The target is a bacterial protein with a SnoaL-like domain. Its site combines helices and strands, which present aromatic and polar side chains, with a neighbouring loop. The binder is an antibody Fv.

Target sequence: MNKQQKKVIENYIKAYNDFDINGMTKDLTENVVFENVSNGNVELRTEGIEEFTKQAELAKQYFTERKQTVEFWEFNNSKVTVGIDYKAVLAVDLPNGMKTGDILQLMGKSEFEFENGKIKSITDKS

Starting binder: VH: QVQLVQSGAEVKKPGASVKVSCKAFGYSFTAHFIHWVRQAPGQGLEWVGWIDPGSGETRYAQKFQGRVTMTRDTSISTAYMELSRLRSDDTAVYYCARPNIGRWALSYSWGQGTMVTVSS VL: DIQMTQSPSSVSASVGDRVTIACQASQYLSRGPNWYQQRPGKAPQLLIYKGLLFKSGVPSRFSGSGSGTDFTLTINSLQPEDFATYYCQQDDTDPRTFGGGTKLEIK

Backbone model:
Amino acid sequence: MNKQQKKVIENYIKAYNDFDINGMTKDLTENVVFENVSNGNVELRTEGIEEFTKQAELAKQYFTERKQTVEFWEFNNSKVTVGIDYKAVLAVDLPNGMKTGDILQLMGKSEFEFENGKIKSITDKS
Amino acid sequence: QVQLVQSGAEVKKPGASVKVSCKAFGYSFTAHFIHWVRQAPGQGLEWVGWIDPGSGETRYAQKFQGRVTMTRDTSISTAYMELSRLRSDDTAVYYCARPNIGRWALSYSWGQGTMVTVSS
Amino acid sequence: DIQMTQSPSSVSASVGDRVTIACQASQYLSRGPNWYQQRPGKAPQLLIYKGLLFKSGVPSRFSGSGSGTDFTLTINSLQPEDFATYYCQQDDTDPRTFGGGTKLEIK
Repeated sequence: MNKQQKKVIENYIKAYNDFDINGMTKDLTENVVFENVSNGNVELRTEGIEEFTKQAELAKQYFTERKQTVEFWEFNNSKVTVGIDYKAVLAVDLPNGMKTGDILQLMGKSEFEFENGKIKSITDKS
Repeated sequence: QVQLVQSGAEVKKPGASVKVSCKAFGYSFTAHFIHWVRQAPGQGLEWVGWIDPGSGETRYAQKFQGRVTMTRDTSISTAYMELSRLRSDDTAVYYCARPNIGRWALSYSWGQGTMVTVSS
Repeated sequence: DIQMTQSPSSVSASVGDRVTIACQASQYLSRGPNWYQQRPGKAPQLLIYKGLLFKSGVPSRFSGSGSGTDFTLTINSLQPEDFATYYCQQDDTDPRTFGGGTKLEIK
């Protein structure tokens, strides 16, 4: 059901952009696995909705504004890949030299896997 | 892949200087700070300082002020840490590290470490 | 400078145990500390940045908590690979400082 999968993901991305953690978790399975992969390295992994929620709440604190914009869709049965153009404004100074108010821009992908109409796995790749 | 490759182990006498290198691969060298951290045998970690390779700006822990100099050569994507007037308690593994930020998390890439031994 | 005090300096535990490591900052931190794992002979690996779960291959059994000046790293159901030294670090202000480390040993 490509239309249903697309709607679930669009709601998730909108919730992310709105800092709405409840909206982000609405359609996740209880045992959802989340990974964030940067330059081929898994930099963050959560198992289960409680860990995901805790991490999502903490991640809000890096940015005063954040926006994932969808660039493309790839549907393959239970797996959906979404191309992402990401822009965010930093809320804190970071040890990489970026300052509060600086703009972070990156290109990446999000890979979703579905189980019974809910998201059971998310892999963010940049 | 992001990789930081450090120079090899050094044996020095007290009073000498050491210069450790950290060559960066797989990213824009001038876009990210390089931090230096050391660890004496059997001891905890100790932050030495950072350098911004883009501007050359540095910040050092007060303990090392006057003895440490951090530099870089952007043409070969390499950062350096030089520690002078070495003492036996400067014996340690010296690491370089690069922080990075994404949609969710800050990460660090570490060099493999450079053992500096100071003995008479 | 902000001093980071870790306790205990070492702990003996068995596989399957829960271990809690404490870290106290000498001043208020606006965010939680970083937590690192270091196995003998290896570079430190970041587990948690400013109170967030974080890093390649970090299992869900690791979690950070606390606020202000008092922070903890908790490891649920210890595995053999968890026997290492753990460090907290503040990076709210320069100089960035580490705790003295907590060595987790097999009982």

All structures and outcomes here are computed, not measured, and reflect how a model rates each variant's interface. Numbering runs sequentially along each chain rather than by an antibody scheme. Binder residues are marked VH or VL, and unmarked numbered residues are the target's. Each trial alters the current lead, the best design so far, which at first is the starting binder.

The first trial puts histidine in place of VH Trp104 in CDR-H3. The tryptophan lies among Tyr16, Met24, Phe34, Asn36, Leu44, Phe52, Gln55 and Ala56, and hydrogen-bonds to Asp124. The swap is predicted to be neutral and is not kept. Histidine packs against Tyr16, Phe34 and Asp124, retains the Asp124 hydrogen bond, and bonds to Gln55 through its backbone. A smaller ring that can still donate a hydrogen bond seems to suffice.

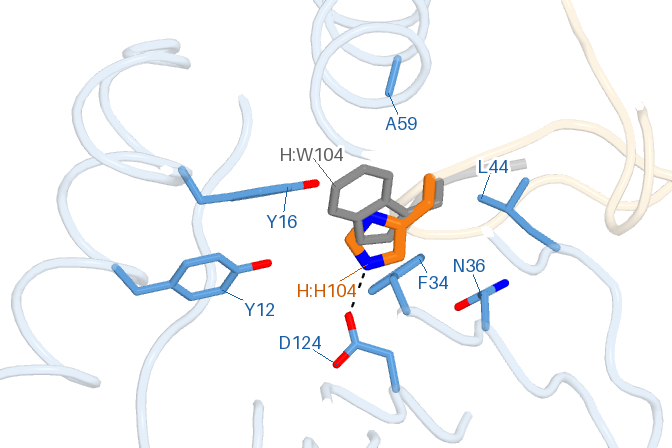
Histidine (orange) in place of VH Trp104 (gray), with target residues in blue, including Tyr16, Phe34 and Asp124. Only one of the repeated predictions is pictured each time, with dashes for its possible hydrogen bonds; the text goes by what most predictions agree on, which may be fewer bonds.

Next come two CDR-H3 swaps, glutamine in place of VH Leu106 and phenylalanine in place of VH Tyr108. Both original residues rest against Pro95 in the target's loop. The pair scores below the current lead. The model cannot place this variant reliably, so its contacts are unknown. Polar glutamine may suit the proline ring less well than leucine does, but either swap could be responsible.

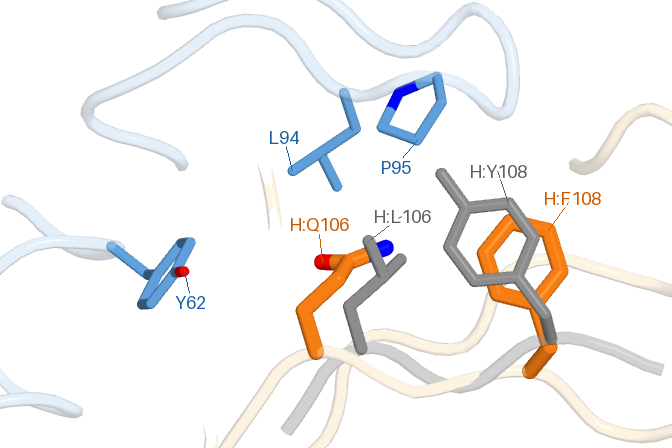
Glutamine in place of VH Leu106 and phenylalanine in place of VH Tyr108, with Tyr62, Leu94 and Pro95.

In CDR-L2, isoleucine goes in place of VL Leu52, which touches Leu58 and Tyr62. The variant scores about level with the current lead, which stays. Isoleucine meets Gln61 instead, while VL Ser56 gains contact with Glu43 and a hydrogen bond to the Leu44 backbone. One set of contacts appears to be traded for another of similar worth.

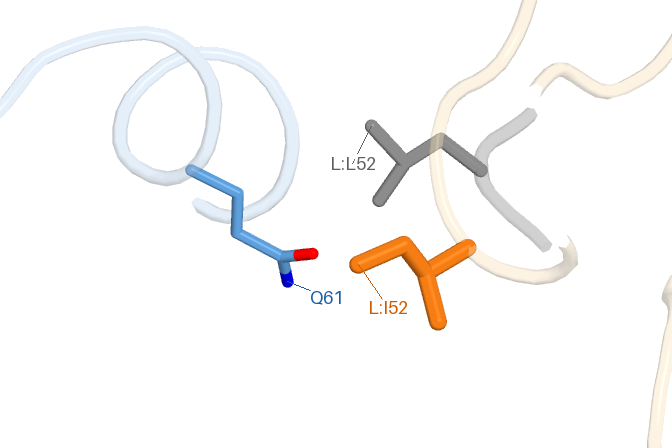
Isoleucine in place of VL Leu52 near Gln61, with the old binder laid onto the new pose.

The fourth trial puts aspartate in place of VL Ser30, a CDR-L1 residue with no consistent target contact. This design is predicted to bind more tightly and becomes the current lead. Aspartate has no steady partner either, although VH Gln1 now touches Gly40. The added negative charge might act indirectly, but the contacts do not explain the gain.

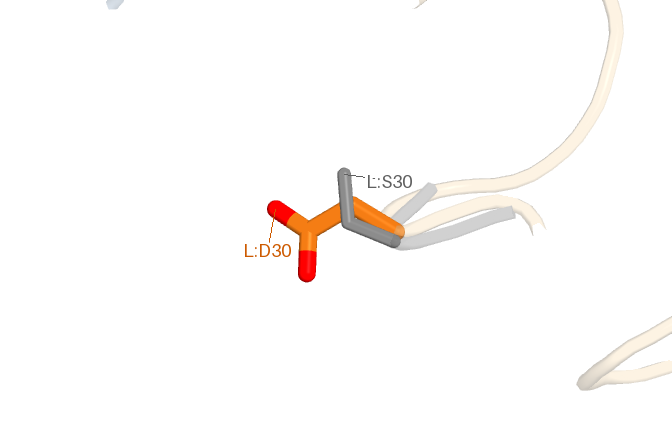
Aspartate in place of VL Ser30, with the old binder laid onto the new pose and no target residue close enough to draw.

In CDR-H1, leucine goes in place of VH His32, which also lacks a regular partner on the target. The swap is predicted to be beneficial and is carried forward with VL Asp30. Leucine settles against Asn96, while a hydrogen bond from VH Asn100 to Ser38 disappears. The extra packing on the target's loop plausibly outweighs that loss.

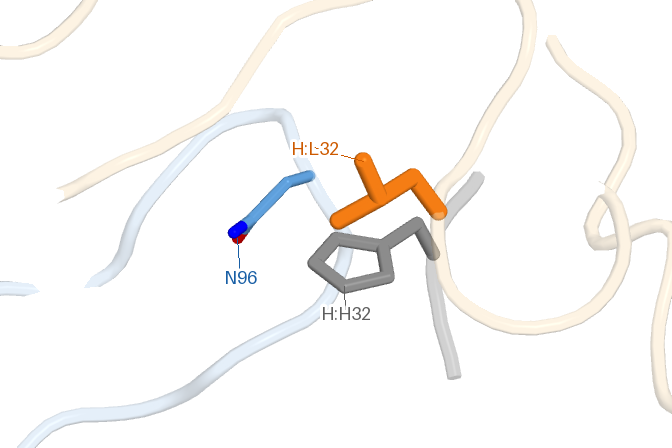
Leucine in place of VH His32, beside Asn96.

The sixth trial tests phenylalanine in place of VH Leu106. In the current lead, this leucine lies against Tyr62 and Pro95, and its backbone hydrogen-bonds to Tyr62. The variant is predicted to bind far more weakly. Phenylalanine touches Tyr62, Leu94 and Pro95, but the hydrogen bond is gone, VH Val2 leaves Asn39, and VH Ser107 leaves Glu43. The larger, rigid ring may push the binder out of position, even while finding neighbours of its own.

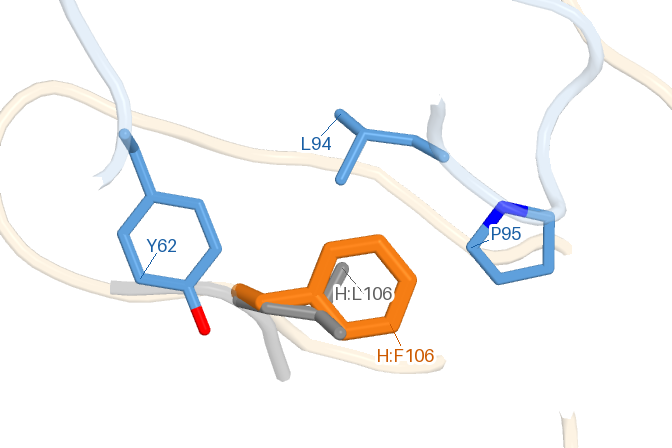
Phenylalanine in place of VH Leu106, with Tyr62, Leu94 and Pro95.

Two CDR-L2 swaps follow, arginine in place of VL Lys50 and tryptophan in place of VL Ser56. The lysine has no stable contact, whereas the serine hydrogen-bonds to the backbones of Val42 and Glu43 and sits against Glu43 and Leu44. By the model, this variant is less likely to bind. Arginine bonds to the Asp93 backbone and tryptophan lies along Glu43, Leu44 and Arg45, but the serine's hydrogen bonds vanish and VL Leu52 loses Leu58. Bulk may be a poor substitute for those bonds, though the two swaps cannot be judged separately.

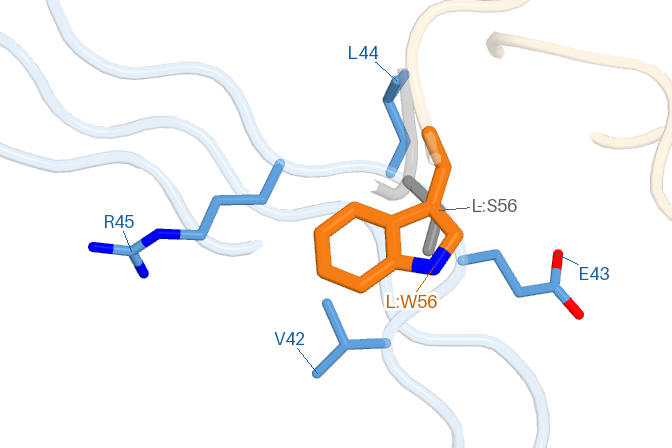
Tryptophan in place of VL Ser56, with Val42, Glu43, Leu44 and Arg45.

The eighth trial puts valine in place of VL Tyr49, a framework residue that contacts Tyr62, Leu94 and Pro95. The swap is predicted to be deleterious. Valine only grazes Tyr62, and VL Ser56 gains a backbone hydrogen bond with Val42 while losing touch with Leu44. Valine is probably too short to cover the nonpolar patch that the tyrosine ring reaches.

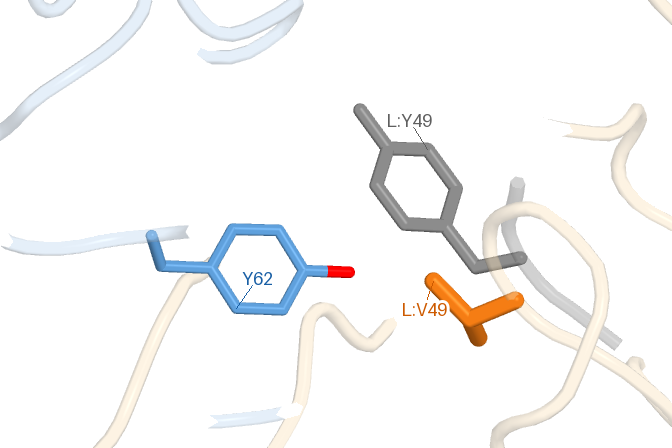
Valine in place of VL Tyr49 near Tyr62, with the old binder laid onto the new pose.

Methionine then goes in place of VH His35, a CDR-H1 residue that hydrogen-bonds to the Pro95 backbone. The result scores far below the current lead. Methionine makes no lasting contact. VH Tyr108 picks up Pro95, but VH Val2, VH Ser107 and VL Tyr49 part from Asn39, Glu43 and Tyr62, respectively. A methionine side chain cannot donate a hydrogen bond to the proline's carbonyl, and that bond may help align the wider interface.

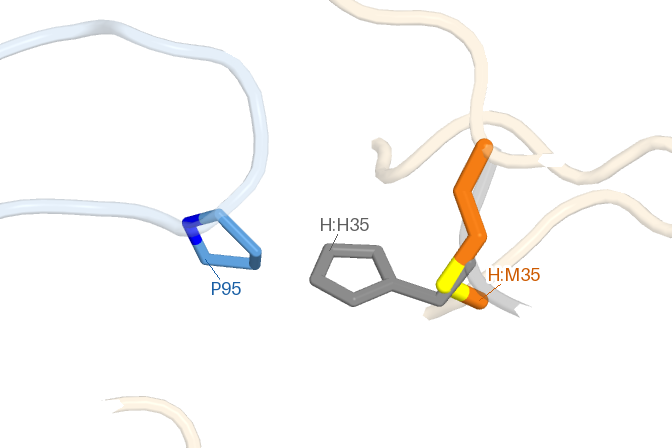
Methionine in place of VH His35, with Pro95.

The tenth trial combines glutamine in place of VH Pro99 with asparagine in place of VL Leu52. The CDR-H3 proline nestles against Pro95 and Asn96, and the leucine touches Leu58. Together the swaps are predicted to weaken binding. Glutamine keeps Pro95 and bonds to Asn96 through its backbone, while asparagine bonds to Gln61. Other contacts shift both ways: VL Phe54 gains Leu58, for example, but VH Ile101 loses Leu104 and VH Leu106 loses Pro95. The new polar bonds may not repay the disturbed CDR-H3 packing, though neither swap is isolated.

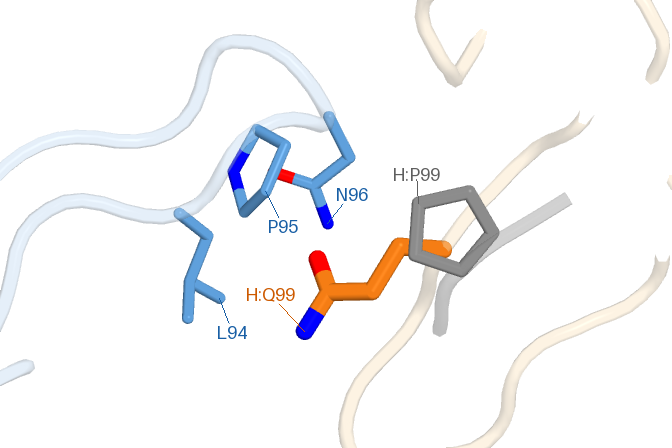
Glutamine in place of VH Pro99, with Leu94, Pro95 and Asn96.

Another pairing puts tryptophan in place of VH Leu106 and methionine in place of VL Ser56. The leucine contacts Tyr62 and Pro95, and the serine engages Val42 through Leu44. The model rates this design far less likely to bind and finds no dependable arrangement for the complex. Crowding by tryptophan would agree with the phenylalanine result at that position, but losing the serine's hydroxyl could also contribute.

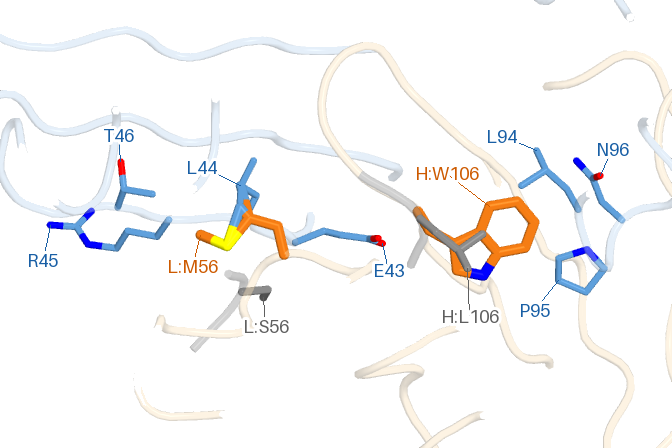
Methionine in place of VL Ser56 and tryptophan in place of VH Leu106, with Glu43 to Thr46 and Leu94 to Asn96.

The twelfth trial has serine in place of VH Trp104 and tyrosine in place of VL Asp91. The tryptophan occupies its largely nonpolar pocket and bonds to Asp124, while the aspartate, in CDR-L3, touches Pro95. The combination is predicted to be strongly deleterious, and the modelled complex is too uncertain to read. Serine would leave much more of the pocket empty than histidine does, and tyrosine might crowd the target's loop. Either could account for the drop.

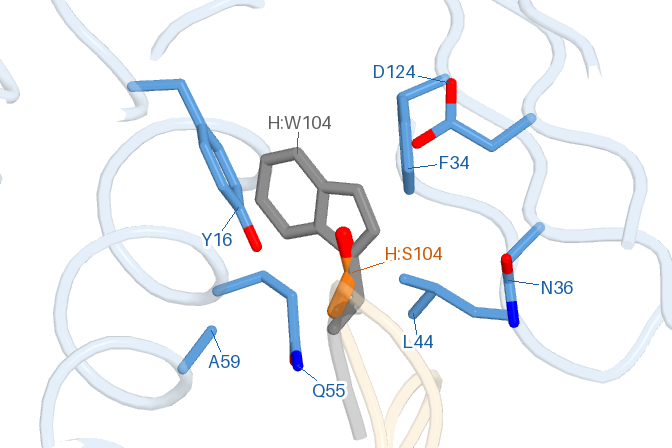
Serine in place of VH Trp104, with target residues including Tyr16, Phe34, Gln55 and Asp124.

Next is valine in place of VH Arg103 in CDR-H3. The arginine forms a salt bridge with Asp124, packs against Gln68 and Tyr86, and hydrogen-bonds to Gln68, Ser110 and the backbones of Lys109 and Lys125. Its own backbone bonds to Tyr16. The variant scores far below the current lead, and no trustworthy binding geometry emerges. A short, nonpolar side chain has none of arginine's reach, charge or hydrogen-bond donors, which likely explains the loss.

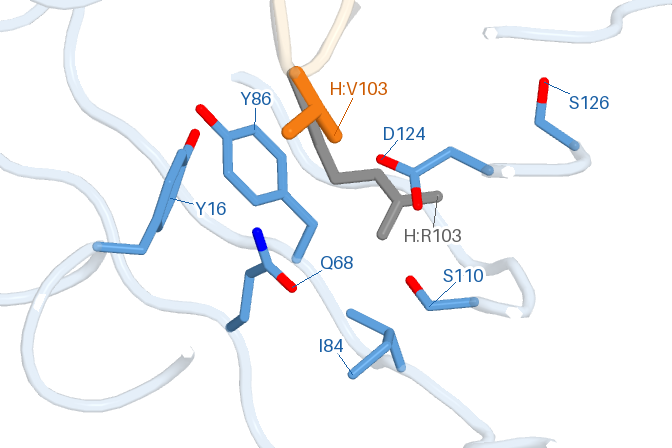
Valine in place of VH Arg103, with target residues including Gln68, Tyr86, Ser110 and Asp124.

The fourteenth trial puts arginine in place of VH Trp104, whose ring sits among Tyr16, Met24, Phe34 and Phe52 and bonds to Asp124. Binding is predicted to be far weaker, and the model does not settle on how the chains meet. Although Asp124 offers an opposite charge, these surroundings probably favor an aromatic ring, tryptophan or histidine, over a flexible, charged chain that is costly to bury.

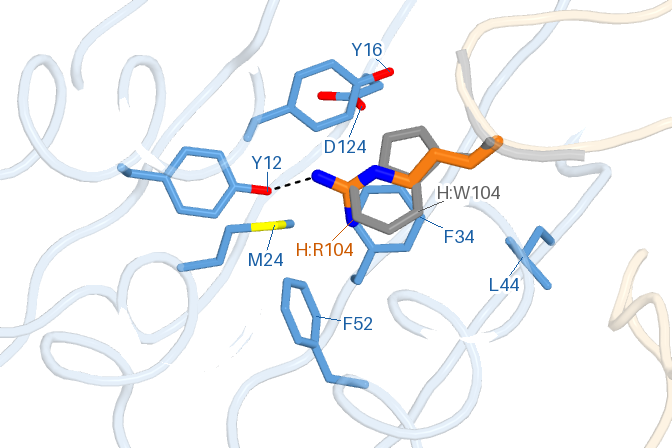
Arginine in place of VH Trp104, with target residues including Tyr16, Met24, Phe34, Phe52 and Asp124.

The fifteenth trial pairs serine in place of VH Phe29, in CDR-H1, with valine in place of VL Arg96, in CDR-L3. The phenylalanine has no persistent target contact, and the arginine lies against Pro95. This variant scores above the current lead and replaces it. Serine hydrogen-bonds to the Gln105 backbone, and valine keeps the Pro95 contact. VH Thr30 now touches Met98 and Leu104 and bonds to Asn96 through its backbone, while VH Leu32, VL Tyr49 and VL Leu52 lose Asn96, Tyr62 and Leu58, respectively. CDR-H1 may be sitting more favorably, but the gain belongs to the pair.

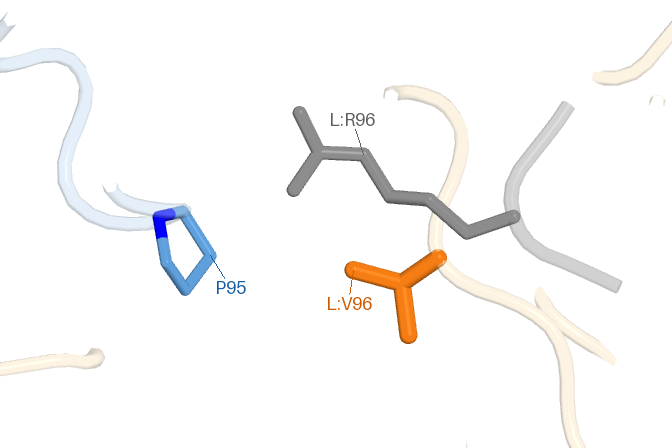
Valine in place of VL Arg96, beside Pro95.

This design is the best of the series and is predicted to bind far more tightly than the starting binder. It carries VH Ser29, VH Leu32, VL Asp30 and VL Val96.

Final binder: VH: QVQLVQSGAEVKKPGASVKVSCKAFGYSSTALFIHWVRQAPGQGLEWVGWIDPGSGETRYAQKFQGRVTMTRDTSISTAYMELSRLRSDDTAVYYCARPNIGRWALSYSWGQGTMVTVSS VL: DIQMTQSPSSVSASVGDRVTIACQASQYLDRGPNWYQQRPGKAPQLLIYKGLLFKSGVPSRFSGSGSGTDFTLTINSLQPEDFATYYCQQDDTDPVTFGGGTKLEIK

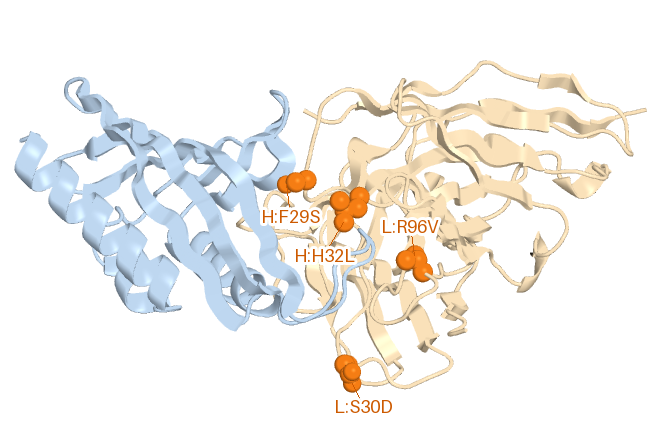
The whole final complex, with the target pale blue, the binder pale orange and side chains that differ from the start as orange spheres.

For this target, the predictions favor a binder anchored by CDR-H3. That means arginine at VH 103 for the polar network around Asp124, and an aromatic hydrogen-bond donor, tryptophan or histidine, at VH 104. The target's loop around Pro95 and Asn96 supplies a second hold. There the predictions favor the backbone-directed hydrogen bond of VH His35 and a medium-sized aliphatic side chain, leucine, at VH 106. VH Phe33, VH Pro99 and VH Ile101 add packing in this region, though none is tested alone.

The predicted gains come from CDR-H1 and the VL loops, at positions that begin with little or no target contact. The single swaps argue against shortening VH Arg103 or VL Tyr49 to valine, putting arginine at VH 104, placing a bulky ring at VH 106, or removing the donor at VH 35. More tentatively, the paired swaps discourage a very small residue at VH 104, a large one at VL 56, and polar replacements for the nonpolar residues around Pro95.